Target, a putative SPP1-family phage head-tail adaptor from Paracoccus (possibly one domain of it): METPTAADLNRIAAFYEPVEDRDDDGMIVQDWILRFTLAAHVLYLRGSEAVMQARLQSKNPAIITIRHSVQARAITSEWRVKVDGRTFEIQEDPRPDQGRRTLAMLAQA

Starting design, an 89-residue minibinder: SNNSKKKLYSKKEAREIARKYLLERGVSPKKADMFANIITYIAWGYEDDDGEPPDLDVTKLSEKDRKAFQKAFDKVWKIYEQNQALANQ

The two are predicted to dock like this:
Amino acid sequence: METPTAADLNRIAAFYEPVEDRDDDGMIVQDWILRFTLAAHVLYLRGSEAVMQARLQSKNPAIITIRHSVQARAITSEWRVKVDGRTFEIQEDPRPDQGRRTLAMLAQA
Amino acid sequence: SNNSKKKLYSKKEAREIARKYLLERGVSPKKADMFANIITYIAWGYEDDDGEPPDLDVTKLSEKDRKAFQKAFDKVWKIYEQNQALANQ
């Protein structure tokens, strides 16, 4: 399976970081902060037994690929992504693809 | 709602809703156009248009523009979800 190039990034993805805030009483509340939108590629996964199990639970596992940048390196598995009309939970910290100057992350919607 | 079965919003209609909201919140016309494009492309993807929208670093926007962007985005996202619900009937 070929790693996407920059020309393959034909979606726009919105990246949300979880943050902890405090209300006036000092109680910790969790919020989602939109940090940036980036061009992205979305590859929906098929064929493996683990992937088939995720789909039986109404999940859409995918690999989301973006350009490697200082901004993008802040993304972790705790973040969420809105792209292609879905809200994905990132499953693993993004990883660089072998010298192709992109970051790829396994995600599920 | 009874009206959800009667109306599918096009990408163009959703873009206009976002653009008008952004203008009402004081976002400049040029930014309102750019933000509305980005927002609708996140849900609908690209069409045969003049070009790809630019990346957007939301942390570099004023607080007002950032909040307006996020609320416009939420409006369009809800419209997209309603369209998807109708399409699955």

The site is mostly β-strand, taking in target residues R11 to Y16, W32 to A39, R67, and the turn at D84 and G85 with its flanking strands. The binder meets it with helix 3, helix 4 and the loop between them. All structures and binding effects here are computed predictions, and none is an experimental finding.

W77M, in binder helix 4, is strongly disfavored by the calculation. The tryptophan lies against target K82, G85 and R86, and with methionine the binder has no reliable placement. A broad, rigid ring probably covers the exposed glycine backbone in a way a flexible chain cannot.

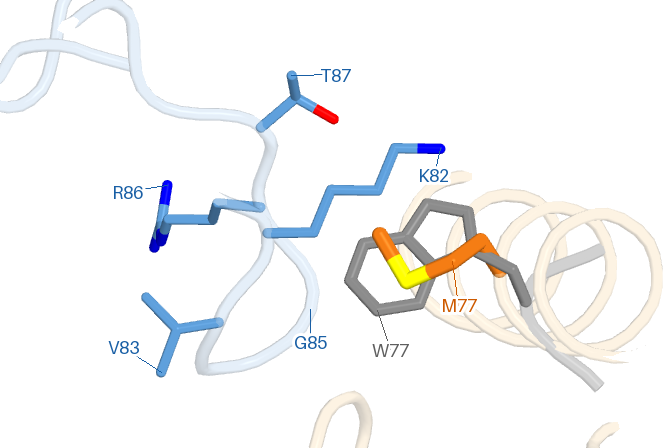
W77M near target K82, V83, G85, R86 and T87, with the old side chain gray, the new one orange and target residues blue. These views use one predicted model apiece and draw its polar contacts as dashes; some don't hold up in repeat predictions, and the text doesn't count them.

With A43Q, the modelled interaction gets much weaker. Binder A43, in helix 3, makes a backbone hydrogen bond with target G85, while the variant cannot be docked with confidence. So close an approach may leave no room for glutamine.

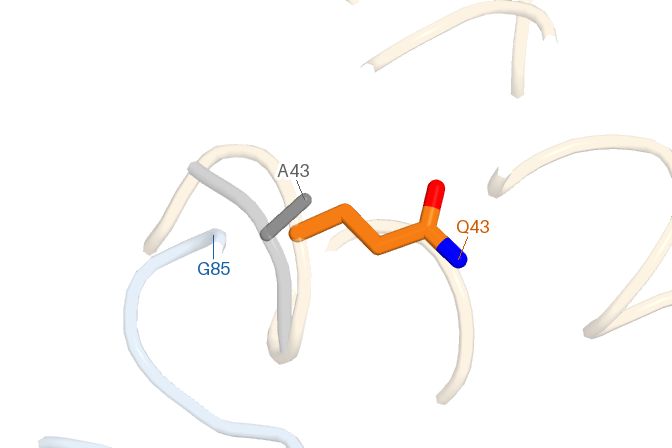
A43Q beside target G85.

D55M+F73P is expected to hurt badly. In the binder loop, D55 touches target L38, hydrogen-bonds to the A39 backbone and forms a salt bridge with R67; in helix 4, F73 rests on target A14, Y16 and K82. No dependable complex emerges. Methionine removes the charge and proline may distort the helix, but their effects cannot be separated.

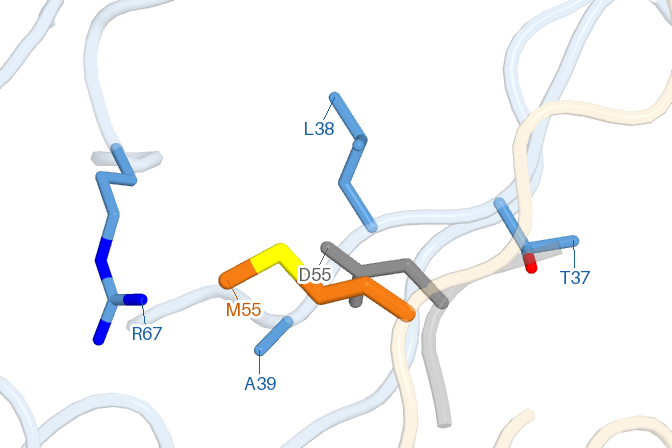
D55M with target T37, L38, A39 and R67.

For K7R+I42T, the predicted effect is positive. Binder position 7, in helix 1, has no lasting target contact with either residue. In helix 3, T42 keeps the isoleucine's contact with target I12 and its backbone hydrogen bonds to D84 and G85, but lets go of K82. The D55 salt bridge and the F73 contact with target Y16 also drop out. These losses do not explain the gain, and neither substitution can be credited alone. Both are carried forward in the best design so far.

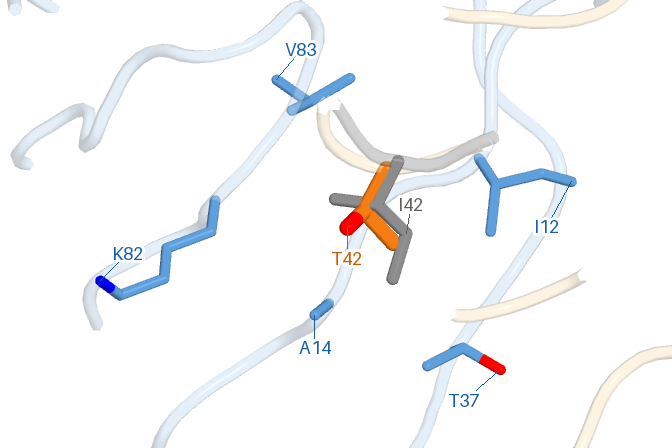
I42T among target I12, A14, T37, K82 and V83.

The calculation heavily disfavors V58Q+W77Y. Binder V58, in the loop, sits against target L34 and R35 and shares a backbone hydrogen bond with R35. The variant's position on the target is uncertain. A polar side chain beside L34, a smaller ring over G85, or both could be responsible.

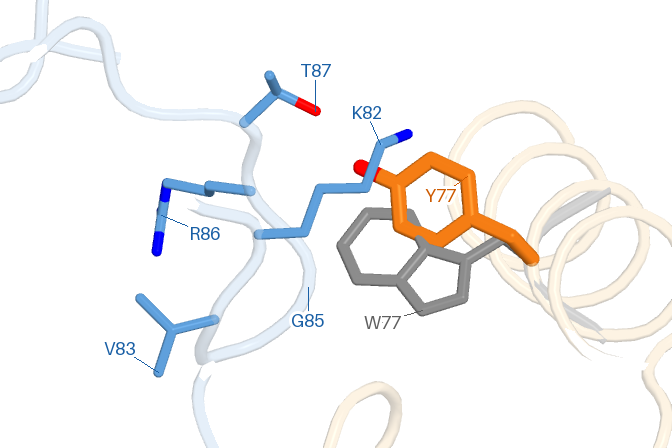
W77Y laid onto the earlier design's pose, with target K82, V83, G85, R86 and T87.

Y46P is expected to help. This binder loop tyrosine touches target N10, R11 and I12 and hydrogen-bonds to the L9 backbone, whereas proline touches only R11. Binder Y41 gains contact with R11, and a salt bridge from binder E52 to target R67 disappears. Since the interface does not obviously grow, the benefit may come from proline stiffening the loop just after helix 3. Y46P joins the best design so far.

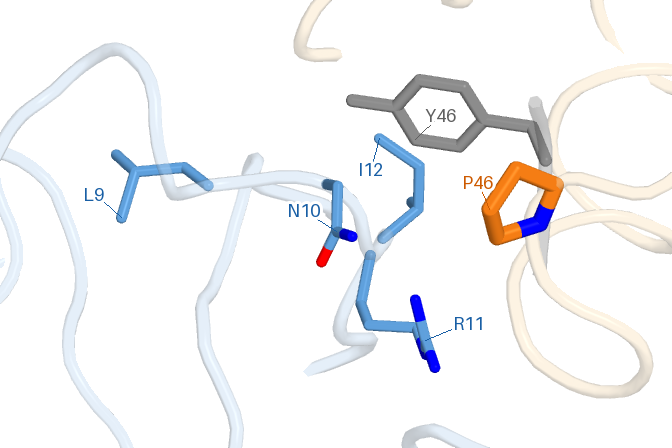
Y46P alongside target L9, N10, R11 and I12.

G45P leaves the modelled interaction about the same. Glycine and proline at this binder loop position both just graze target R11, while binder Y41 trades its R11 contact for a hydrogen bond to the target N10 backbone. Further stiffening seems to offer nothing, and G45 stays.

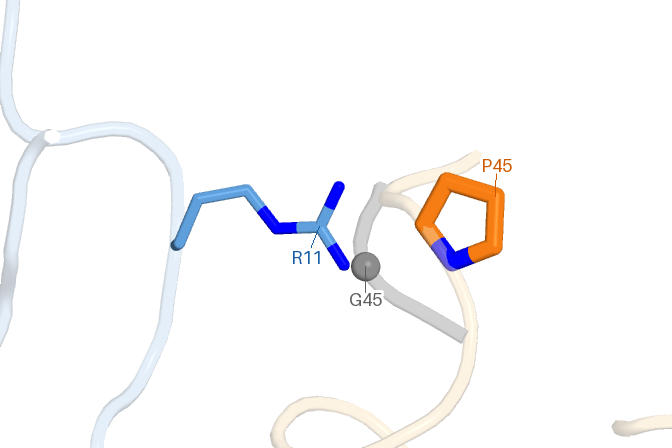
G45P next to target R11.

W77M, now on the design carrying K7R+I42T+Y46P, has a strongly negative predicted effect. The tryptophan's contacts with target K82, G85 and R86 again give way to an unresolved binding mode. The accumulated substitutions apparently do not relieve the need for this ring.

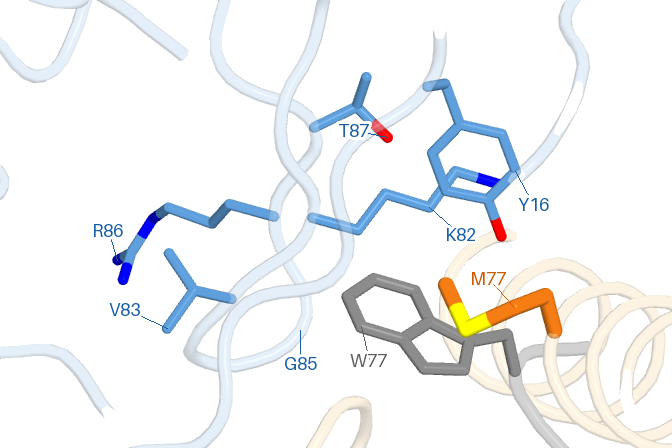
W77M with target Y16, K82, V83, G85, R86 and T87.

The calculation is indifferent to Y80V. Valine in binder helix 4 reaches target G85 just as tyrosine does. Binder T42 regains target K82, and binder Y41 and Q70 hydrogen-bond to the backbones of target N10 and W32, respectively, without net benefit. A ring appears unnecessary here, though Y80 is retained.

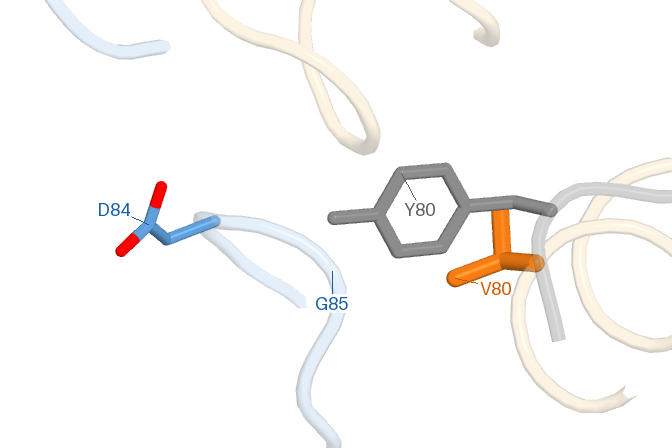
Y80V by target D84 and G85.

T59A makes no real predicted difference. The binder loop threonine leans on target R35, which alanine only brushes, and binder L56 picks up a backbone hydrogen bond to target T37. The threonine's contact seems dispensable, but the substitution is not adopted.

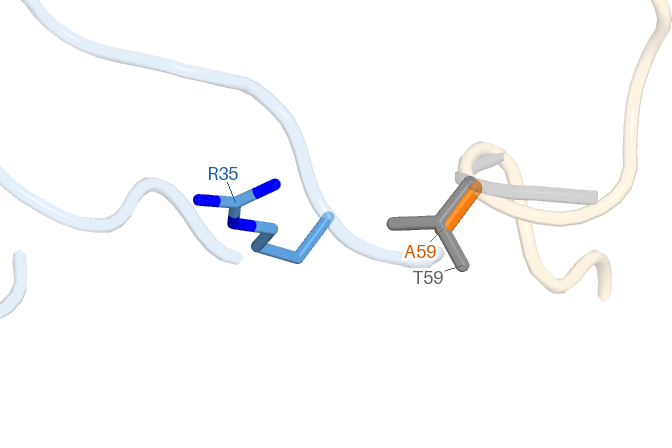
T59A near target R35.

D55L makes the modelled interaction far weaker. Leucine touches target I12, L38 and A39 but cannot make the aspartate's hydrogen bond to A39 or its salt bridge with R67, which is present in the best design so far. Binder I38 also leaves target T37, and binder T42 loses its backbone bond to G85. New contacts from binder Y41, L56 and Q70 do not compensate. The likely lesson is that nonpolar contact cannot replace a carboxylate facing a backbone amide and an arginine.

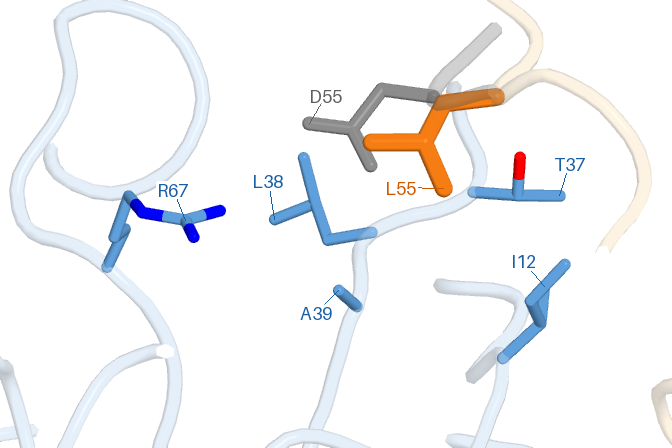
D55L among target I12, T37, L38, A39 and R67.

F73S is disfavored by the calculation. The binder phenylalanine lies against target A14 and K82, whereas serine hydrogen-bonds to Y16 instead. Binder Y41 and Q70 add hydrogen bonds to the target backbone, but T42 loses its bond to G85. The added polar contacts probably fail to repay the loss of a ring covering alanine and the lysine's hydrocarbon stem.

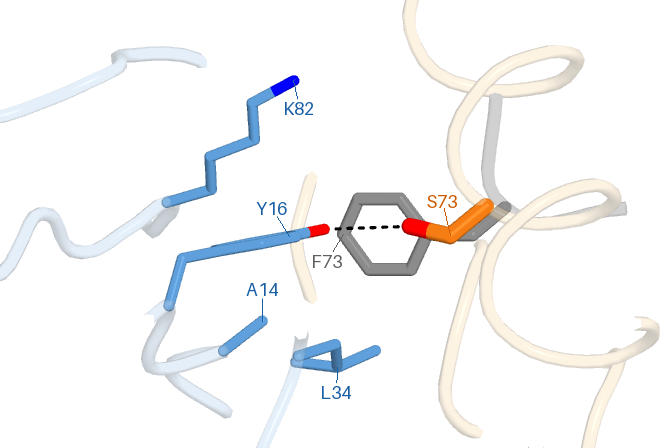
F73S with target A14, Y16, L34 and K82.

The predicted effect of V58F is sharply negative. Phenylalanine keeps the valine's contacts with target L34 and R35, including the backbone bond, and reaches F36 as well. Binder T59 loses R35, but T59A suggests that this costs little, so the contacts do not explain the drop. The ring may strain a loop that fits a compact, β-branched residue.

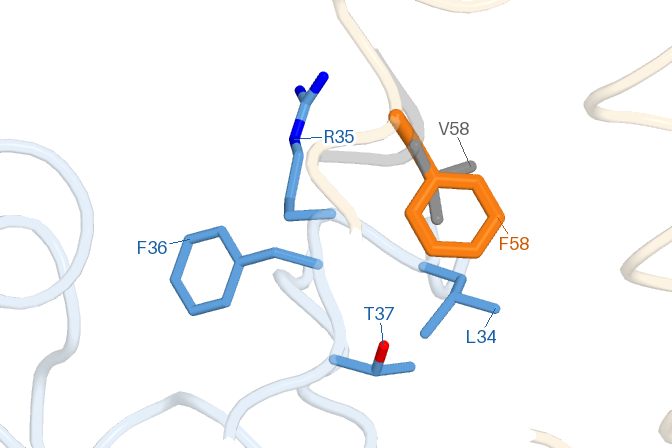
V58F against target L34, R35, F36 and T37.

T59Q+W77T is expected to hurt a great deal. Binder T59 touches target R35 and W77 spans the G85 turn, but the variant finds no convincing pose. Earlier results make the missing tryptophan the likelier cause, although this pair does not isolate it.

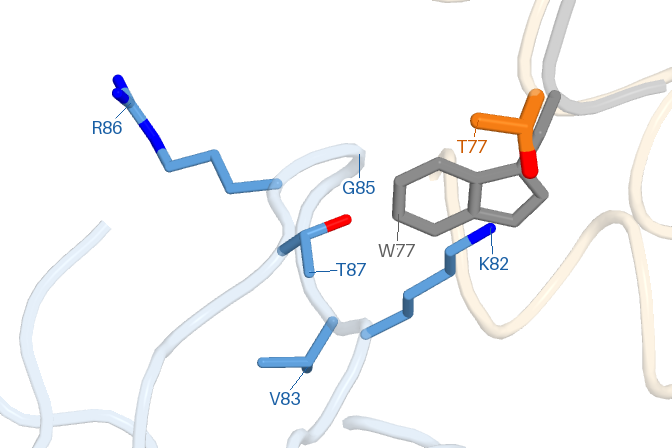
W77T near target K82, V83, G85, R86 and T87.

Under Y41F+F69D, the modelled interaction weakens drastically. Binder Y41, in helix 3, contacts target R11 and I12, and F69, in helix 4, contacts target L34. The variant cannot be placed reliably. Setting a charge against leucine is a plausible cause, though the lost tyrosine hydroxyl may contribute.

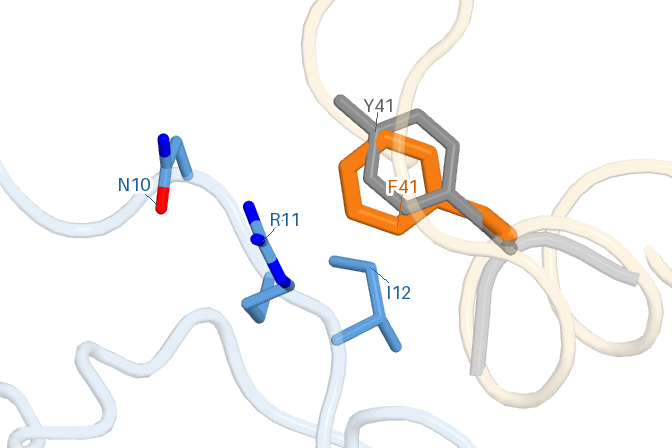
Y41F laid onto the earlier design's pose, with target N10, R11 and I12.

Y41F+D55M is strongly disfavored. The arrangement with binder Y41 at target R11 and I12 and binder D55 at L38, A39 and R67 is replaced by no well-defined complex. Given D55L, losing the carboxylate could be enough, but the effect of Y41F alone remains unknown.

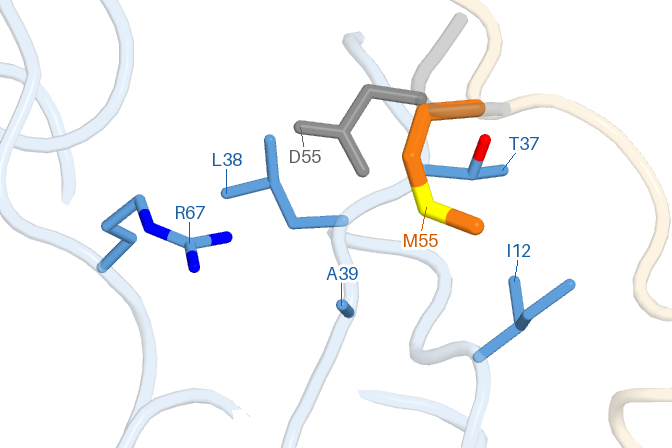
D55M with target I12, T37, L38, A39 and R67.

For Y41Q, the predicted effect is neutral. Glutamine keeps target I12 and releases R11, while binder I38 gains target I12, P46 gains target N10, and E52 again pairs with target R67. Position 41 therefore seems not to require a ring. The tyrosine stays.

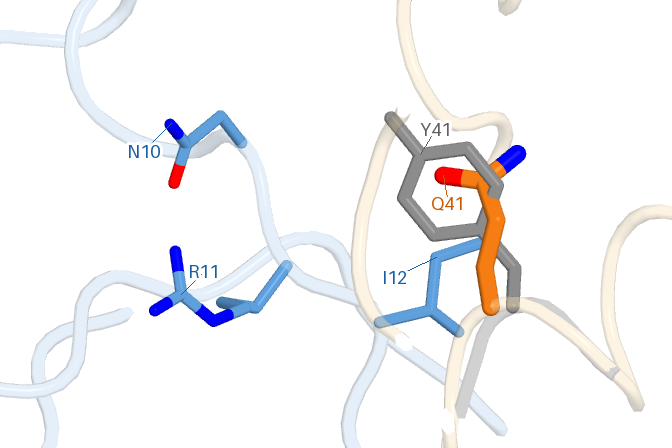
Y41Q beside target N10, R11 and I12.

The best design overall carries K7R+I42T+Y46P. Its interface is modelled with confidence, and its predicted binding is far better than that of the start.

Final sequence: SNNSKKRLYSKKEAREIARKYLLERGVSPKKADMFANIITYTAWGPEDDDGEPPDLDVTKLSEKDRKAFQKAFDKVWKIYEQNQALANQ

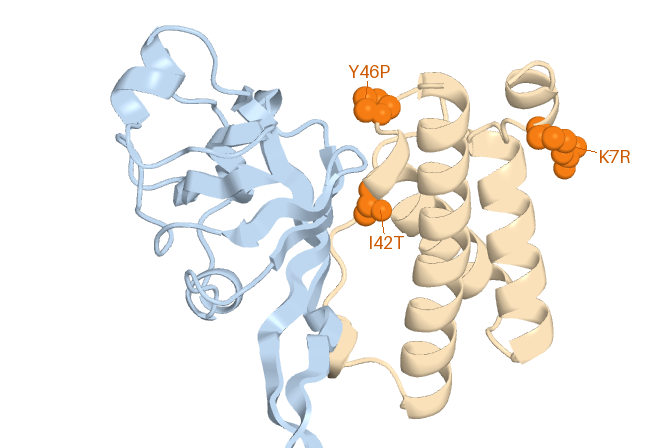
The final complex, with the target pale blue, the binder pale orange and side chains that differ from the start as orange spheres.

Against this target, the predictions favor a binder that bonds to exposed backbone and covers the neighboring surface with well-fitted side chains. They favor tryptophan at binder position 77 over target K82, G85 and R86, phenylalanine at 73 over A14 and K82, and aspartate at 55 facing A39 and R67. Small residues suit the close backbone approaches: alanine at 43 by target G85 and valine at 58 by L34 and R35. Proline at 46 is favored, as is threonine at 42 together with arginine at 7. A hydrophobic residue at 69 is probably worth keeping, though it is changed only within a pair. Binder positions 41, 45, 59 and 80 each tolerate a quite different residue. The calculations argue against added bulk at 43 or 58, a nonpolar residue at 55, and giving up the rings at 73 or 77, even where a substitution brings new contacts.